The target is a thioesterase domain-containing protein.

Target sequence: MSEPFSVRITVRGYETDTQGHVNQSVYLNYAEHARWSLLQAAGISQQDLVARGVGPVALETTIRYRRELVAGDEVDVTCVFEWTAGKTFRIVQVMRRADGTVAAELTGLGGLLDLTARRMVDSPQDCFRELASDPGLFGLRPADSPSAQG

Starting binder sequence: GRLSFDELEALEAALSVFDFLSPNVIRHQVVYEKGDFRLIIDYDAASNRIDVSIYVGNKKREYSFEASSDYKARVKALLS

Backbone model:
Amino acid sequence: MSEPFSVRITVRGYETDTQGHVNQSVYLNYAEHARWSLLQAAGISQQDLVARGVGPVALETTIRYRRELVAGDEVDVTCVFEWTAGKTFRIVQVMRRADGTVAAELTGLGGLLDLTARRMVDSPQDCFRELASDPGLFGLRPADSPSAQG
Amino acid sequence: GRLSFDELEALEAALSVFDFLSPNVIRHQVVYEKGDFRLIIDYDAASNRIDVSIYVGNKKREYSFEASSDYKARVKALLS
């Protein structure tokens, strides 16, 4: 399947302002929910990260607001991790209404923070690969040797 | 010039997003676009500055504030 991971959110009334539009800060909550949903789908719970002594951090973010959302809207929020060598990775997310209209776009630069040392983990890829039951959802190859199936 | 009521509401909403940033953010940008109105707000931790760029049609206004200041109120007052 070439479609990116996504999660469906129904906008709730208390998330809107007096004009009936979703508050701009709530879009950040939708994006964060989708990121945690992807981690969980790949087999990484928040508790797994805490037990490992690490936490995801956002270092740089850009959010583009393109269309208003209103209560009752169905919104698909995608989440794609893009890996490079080193301590950081990119995250790309699109928030799309059911009619296909793009409501918002978020790009970010993230990493993993060692919660005790207060330093960035050197290889977030290795950490995620070790914790995940399905690293392929992140676009990560399984650790090491090819399986007998290929 | 003077922003419309809707443009001022968009500005205030976009500025409020910065209250919700994680403490580790070194750079954050908000881009809001509607019609011929475009708003770009950029935070840079190294300089500790908030830069606000407002485009209405072919006109551009730029402001720069220290992030620890009352920049939200100051920007709104300048453009009300």
């Amino acid at each position: 399947m070439s479609e990116p991971f996504s999660v469906r959110i129904t906008v709730r009334g208390y998330e809107t302002d007096t004009q009936g539009h979703v508050n701009q800060s709530v879009y950040l909550n939708y994006a964060e929910h989708a990121r945690w949903s992807l981690l969980q789908a790949a087999g990484i719970s928040q508790q797994d990260l805490v037990a490992r002594g690490v936490g995801p951090v956002a270092l740089e973010t850009t959010i583009r607001y393109r269309r208003e959302l209103v209560a009752g809207d169905e919104v698909d929020v995608t989440c794609v991790f893009e890996w490079t060598a080193g301590k950081t990775f990119r995250i790309v997310q699109v928030m799309r209404r059911a009619d296909g209209t793009v409501a918002a776009e978020l790009t970010g630069l993230g990493g993993l923070l060692d919660l005790t040392a207060r330093r960035m983990v050197d290889s977030p890829q290795d950490c995620f690969r070790e914790l995940a039951s399905d690293p392929g959802l992140f676009g990560l190859r399984p650790a090491d040797s090819p399986s007998a199936q290929g | 010039g003077r922003l419309s009521f809707d443009e001022l509401e968009a500005l205030e909403a976009a500025l409020s997003v910065f209250d919700f940033l994680s403490p580790n953010v070194i750079r954050h940008q908000v881009v809001y676009e509607k019609g011929d109105f475009r708003l770009i707000i950029d935070y840079d931790a190294a300089s500790n500055r908030i830069d606000v760029s407002i485009y209405v049609g072919n006109k551009k206004r730029e402001y720069s504030f220290e992030a620890s200041s009352d920049y939200k109120a100051r920007v709104k007052a300048l453009l009300s």

All structures and binding outcomes here come from prediction, and none has been measured.

## Round 1: A13Y

Problem: Binder A13 sits in the first helix. What does the swap A13Y do?

Solution: A13Y is predicted to weaken binding, so the starting design remains the baseline. The small alanine rests against target Q24, whereas the tyrosine variant cannot be placed reliably on the target. An aromatic ring may be too bulky here.

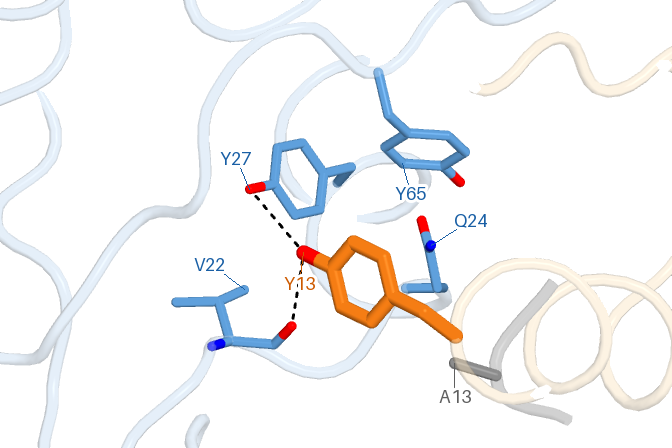
A13Y with target V22, Q24, Y27 and Y65, showing the old side chain in gray, the new one in orange and target residues in blue. Here and below, any dashes link polar atoms that lie close in one sampled model; the text follows the consensus of the predictions, so the two can differ.

## Round 2: A10S/V25S

Problem: How does A10S/V25S, which puts serines in the binder's first helix and the following loop, fare?

Solution: A10S/V25S comes out behind in the prediction and is dropped. Binder A10 only grazes target Q24, while binder V25 leans on target A58. With the serines, the binding arrangement becomes uncertain. Losing valine's nonpolar contact is a plausible cause, but neither swap is tested alone.

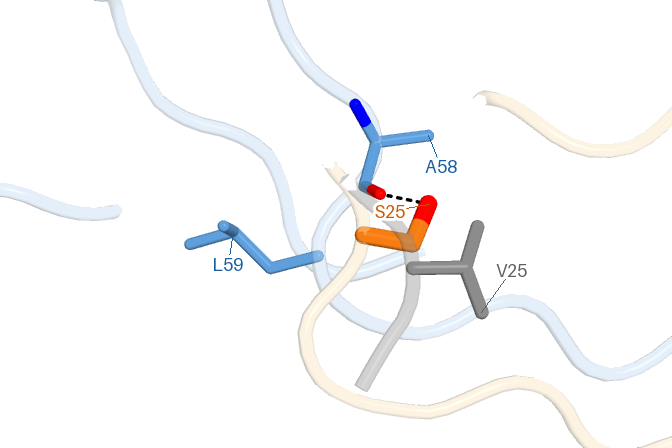
V25S with target A58 and L59.

## Round 3: R27Q/Y32W

Problem: Both swaps in R27Q/Y32W lie on the binder's first strand. What follows?

Solution: R27Q/Y32W is predicted to weaken binding greatly, and the baseline stands. Binder R27 pairs its backbone with target L59 and T61 and lies against target E60, while binder Y32 hydrogen-bonds to target E68. The variant has no dependable placement. Removing a positive charge and a hydroxyl could leave both acidic target residues with poorer partners.

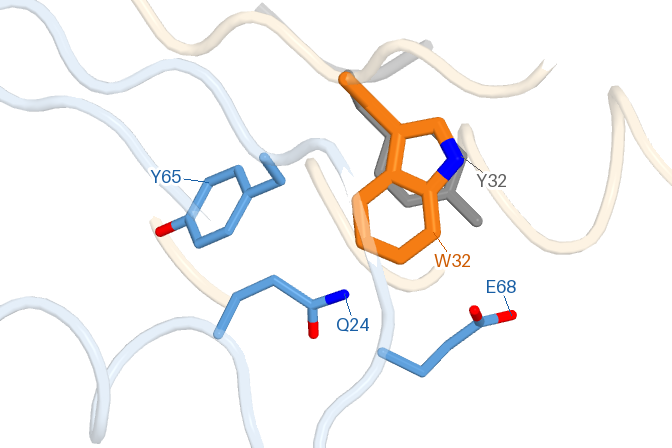
Y32W with target Q24, Y65 and E68.

## Round 4: E33D

Problem: E33D shortens an acidic side chain on the binder's first strand. Does it matter?

Solution: E33D leaves predicted binding about level and is not adopted. Binder E33 forms a salt bridge with target R64 and a backbone hydrogen bond with target Y65. Aspartate keeps only the backbone bond, so the bridge appears dispensable in this baseline.

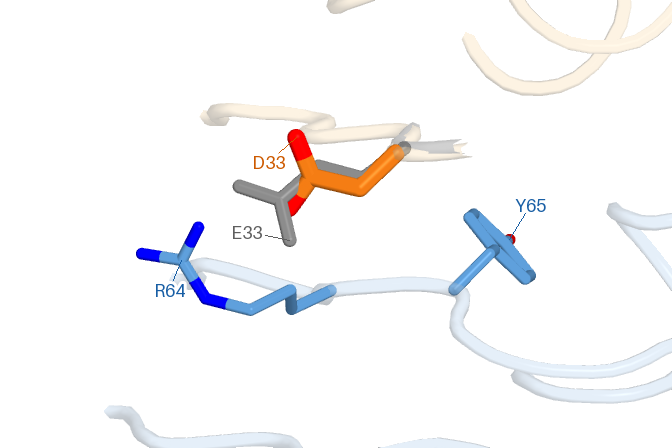
E33D with target R64 and Y65.

## Round 5: E9S/A13V

Problem: What happens when the binder's first helix takes E9S/A13V?

Solution: The prediction puts E9S/A13V behind the baseline, which stays. Binder E9 brushes target Q19, and serine finds no lasting partner. Binder V13 still meets target Q24, as alanine does. The contacts explain little, though valine's branching near the backbone generally suits a helix less well.

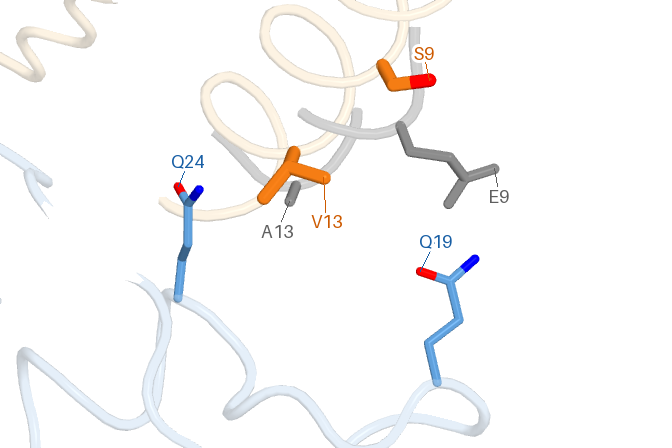
E9S/A13V with target Q19 and Q24.

## Round 6: A13I/V31I

Problem: A13I/V31I places isoleucine in both the binder's helix and its strand. How does it compare?

Solution: A13I/V31I is predicted to weaken binding and is set aside. Binder I13 still touches target Q24, and binder I31 retains the backbone bonds to target I63 and Y65 and the contact with target R64. These unchanged partners offer no explanation, but a pattern suggests that position 13 disfavors larger hydrophobic groups.

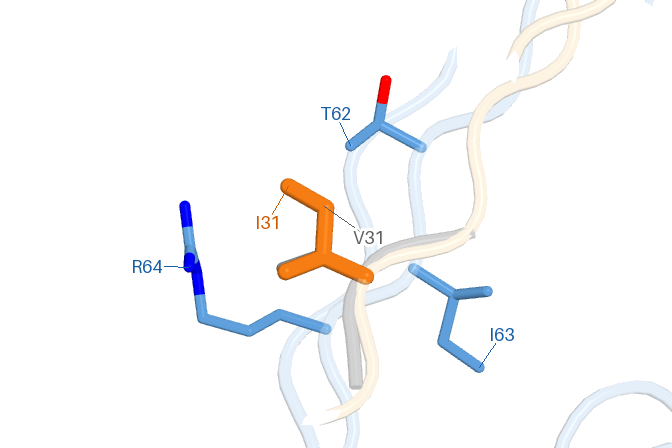
V31I with target T62, I63 and R64.

## Round 7: R27Y

Problem: What comes of R27Y, an aromatic ring in place of a charge on the binder's first strand?

Solution: R27Y falls behind in the prediction, leaving the baseline as it is. Arginine lies beside target E60 and makes backbone bonds to target L59 and T61. With tyrosine, the modelled complex is too uncertain to read. A positive side chain probably suits this acidic neighbor better.

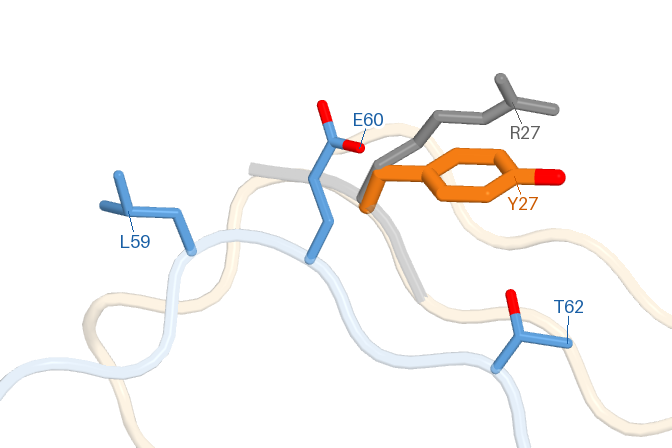
R27Y with target L59, E60 and T62.

## Round 8: S22R/N24F

Problem: S22R/N24F enlarges two residues near the end of the binder's first helix. What is the effect?

Solution: S22R/N24F comes out far behind in the prediction and is discarded. Binder S22 has no regular target partner, and binder N24 rests on target V57. The variant settles into no trustworthy position. Crowding or a disturbed helix end might be responsible, and either swap could contribute.

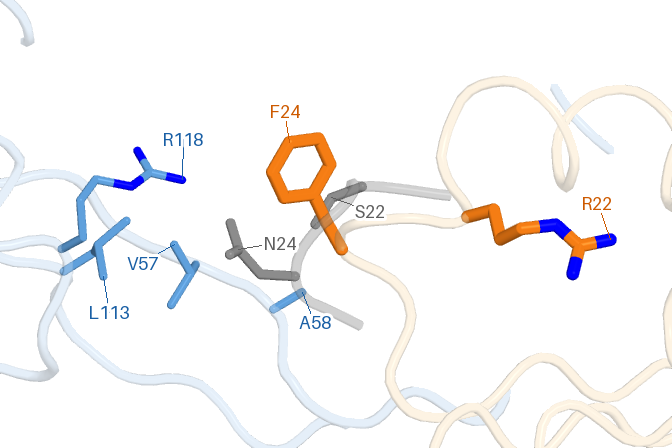
S22R/N24F laid onto the earlier design's pose, with target V57, A58, L113 and R118.

## Round 9: E9R/R27Y

Problem: E9R/R27Y adds an arginine to the binder's helix and removes one from its strand. Where does it land?

Solution: Weaker binding is predicted for E9R/R27Y, so the starting design is still the baseline. There, binder E9 skims target Q19 and binder R27 lies against target E60, but the variant's contacts cannot be assigned with confidence. R27Y also loses alone, and E9R does not rescue it.

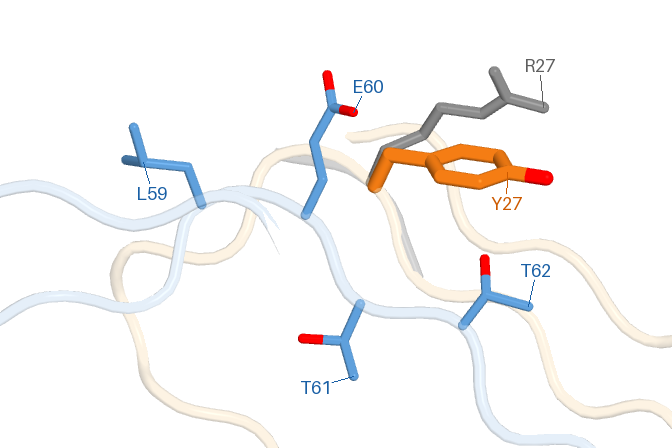
R27Y with target L59, E60, T61 and T62.

## Round 10: Q29K/V31I

Problem: How does the design respond to Q29K/V31I, in the middle of the binder's first strand?

Solution: Q29K/V31I is predicted to strengthen binding and becomes the baseline. Both positions keep their backbone pairing along target T61, I63 and Y65, with binder K29 against target T62 and binder I31 against target R64. Binder H28 gains a contact with target L28. Lysine may complement the nearby acidic target E60, and isoleucine suits a strand, but their contributions are not separated.

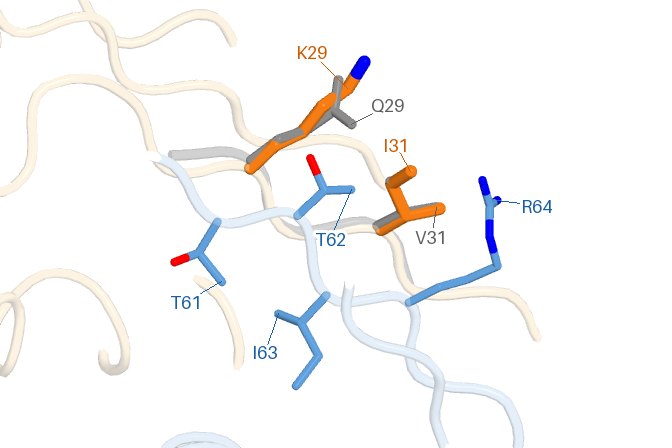
Q29K/V31I with target T61, T62, I63 and R64.

## Round 11: A13Q

Problem: A13Q brings a flexible amide to the binder's first helix. What results?

Solution: A13Q comes out ahead in the prediction and is carried forward. Where alanine simply touches target Q24, glutamine also hydrogen-bonds to that residue's backbone and to target N23. Binder A10 gains a backbone hydrogen bond to target Q24, although binder E9 now sits near the like-charged target D17 and binder H28 leaves target L28. This polar patch seems to reward flexible hydrogen bonding over bulk.

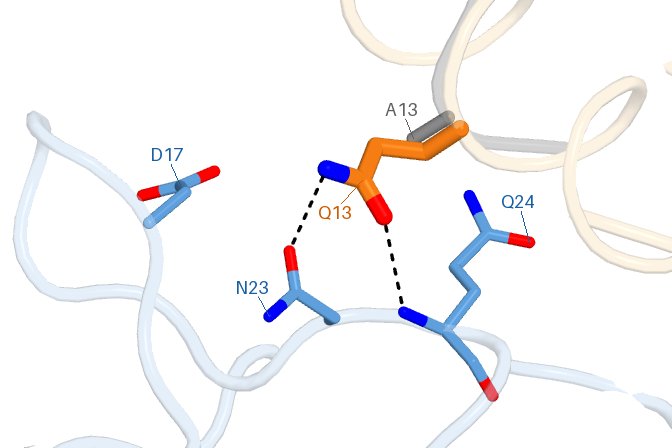
A13Q with target D17, N23 and Q24.

## Round 12: E33D

Problem: What does E33D do on a binder that now carries A13Q/Q29K/V31I?

Solution: This time E33D is predicted to weaken binding, and glutamate stays. In this baseline, binder E33 forms salt bridges with target R64 and R66. Aspartate holds target R64 and the backbone bond to target Y65 but loses target R66. Its shorter reach may matter more once both arginines are engaged.

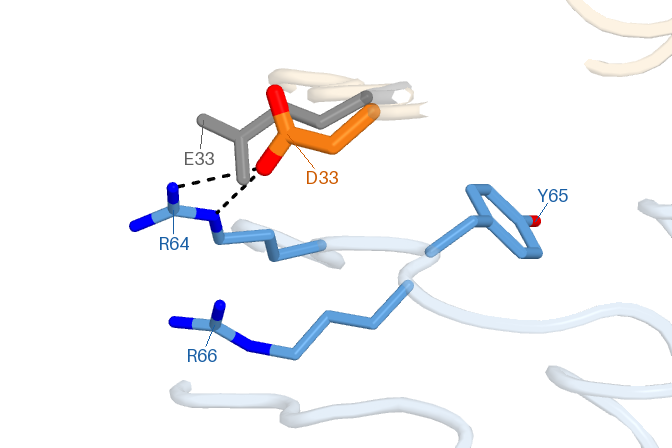
E33D with target R64, Y65 and R66.

## Round 13: P23K/I26P

Problem: P23K/I26P removes a proline from the binder's first helix and puts one in the loop. How does it fare?

Solution: The prediction places P23K/I26P ahead, making it the baseline. Binder position 23 has no stable target contact before or after. Binder P26 still touches target L59 but gives up isoleucine's backbone bond to it and its contact with target E60.

Elsewhere, binder Q13 trades target N23 for a hydrogen bond to target D17, binder F20 and L21 settle against target L28 and T61 respectively, and binder N24 leaves target V57. Relocating the proline may relax the helix and stiffen the loop, though neither swap can be credited alone.

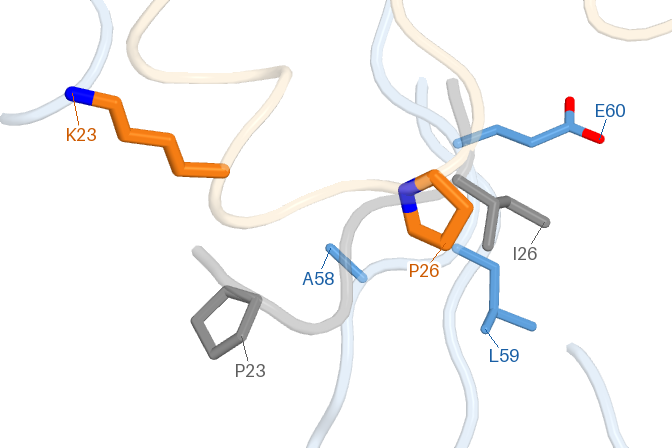
P23K/I26P with target A58, L59 and E60.

## Round 14: D6E/F20L

Problem: What changes with D6E/F20L, both in the binder's first helix?

Solution: D6E/F20L roughly ties in the prediction, so the baseline is kept. Binder D6 grazes target Q19, while glutamate approaches the like-charged target E68. Binder L20 loses phenylalanine's contact with target L28 and only brushes target S25, and binder V25 leaves target L59. Gains may offset this: binder L21 reaches target L28, and binder E9 and A14 hydrogen-bond to target Q19 and Q24 respectively.

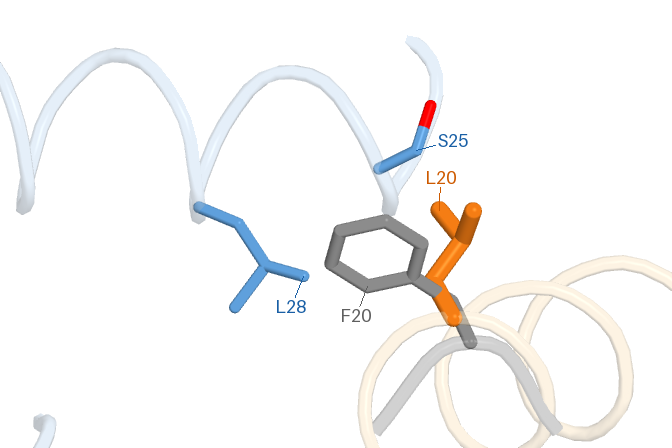
F20L with target S25 and L28.

## Round 15: N24K

Problem: N24K puts a positive charge at the end of the binder's first helix. What is the outcome?

Solution: N24K is predicted to weaken binding sharply and is rejected. Asparagine and lysine alike scarcely reach target A58. Farther away, binder K34 loses a salt bridge with target E68, while binder L21 gains target L28. Local contacts do not explain so large a drop. Asparagine may help shape the turn out of the helix.

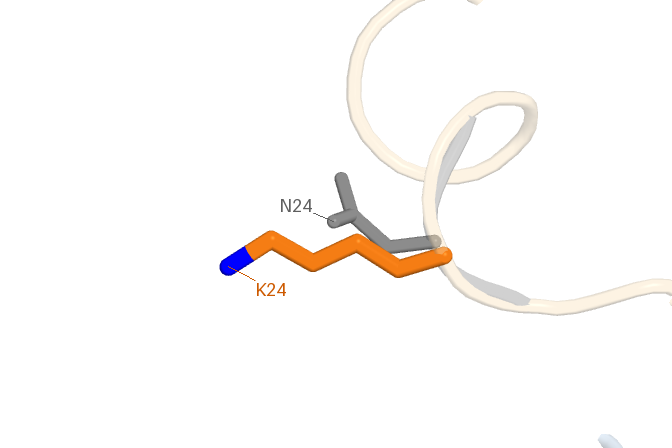
N24K, with no target residue close enough to be drawn.

## Round 16: K29E/K34G

Problem: K29E/K34G replaces two lysines on the binder's first strand. How does it compare?

Solution: K29E/K34G lands far behind in the prediction and is not kept. Binder E29 preserves lysine's backbone pairing and its contact with target T62, but binder G34 cannot form the salt bridge to target E68. Binder A10 and Y32 also lose contacts with target Q24. Charge reversal near target E60, the lost bridge and glycine's flexibility could each play a part.

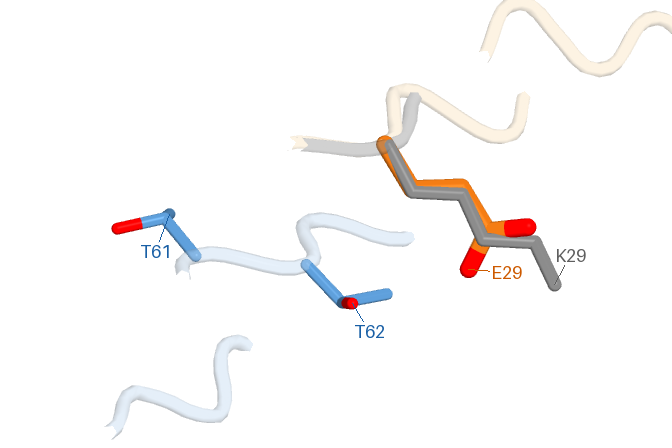
K29E with target T61 and T62.

## Round 17: E9D/N24S

Problem: What follows from E9D/N24S, which shortens two side chains in the binder's first helix?

Solution: Much weaker binding is predicted for E9D/N24S, and the baseline holds. Binder E9 lightly touches target Q19, whereas aspartate sits near target D17, where repulsion is likely. Binder S24, like asparagine, hardly meets target A58. Binder A10 loses its hydrogen bond to target Q24, and binder V25 slips off target L59. The swaps are not separated, but every variant replacing binder N24 falls far behind.

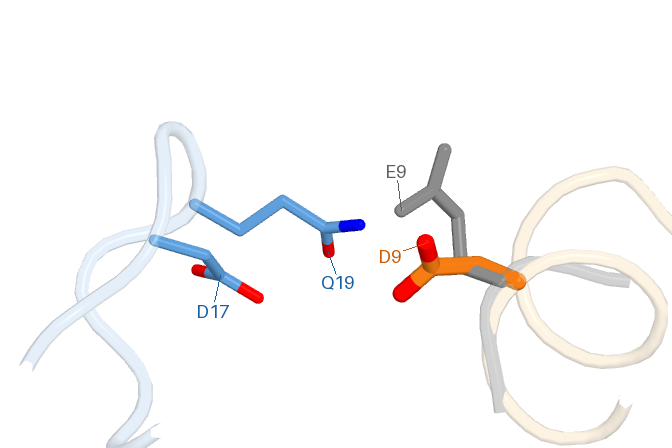
E9D with target D17 and Q19.

## What this target wants

The best design is the one from round 13. It carries A13Q/P23K/I26P/Q29K/V31I and comes out far ahead of the start in the prediction, with a confidently modelled interface.

Final binder sequence: GRLSFDELEALEQALSVFDFLSKNVPRHKVIYEKGDFRLIIDYDAASNRIDVSIYVGNKKREYSFEASSDYKARVKALLS

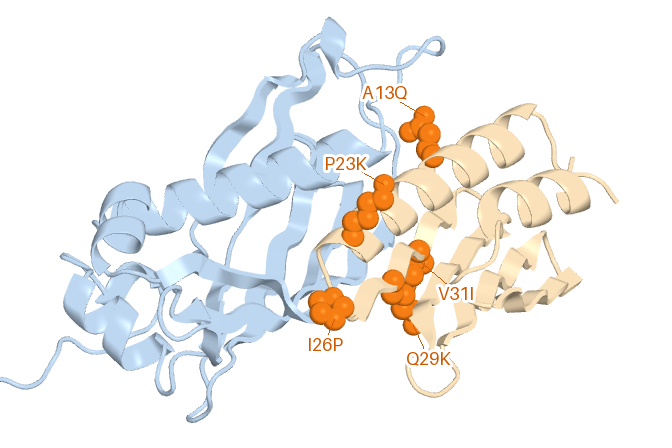
The whole final complex, with the target in pale blue, the binder in pale orange and side chains that differ from the start as orange spheres.

The predictions favor a binder strand that pairs with the target's strand from L59 to Y65, through the backbones of binder R27, K29, I31 and E33. Its side chains complement the target: binder R27 lies by target E60, the long acidic binder E33 reaches target R64, and binder Y32 and K34 offer a hydroxyl and a positive charge to target E68.

On the helix, they favor a flexible amide at binder position 13 for target D17 and Q24, with nonpolar binder V17, F20 and L21 covering target L28 and T61. In the loop, nonpolar binder V25 and P26 rest on target L59, and the preceding binder N24 appears worth keeping despite its slight contact.

The predictions argue against aromatic or branched hydrophobic residues at binder position 13 and against replacing binder N24 or R27. More tentatively, since the evidence comes from paired swaps, they also disfavor removing the strand's lysines.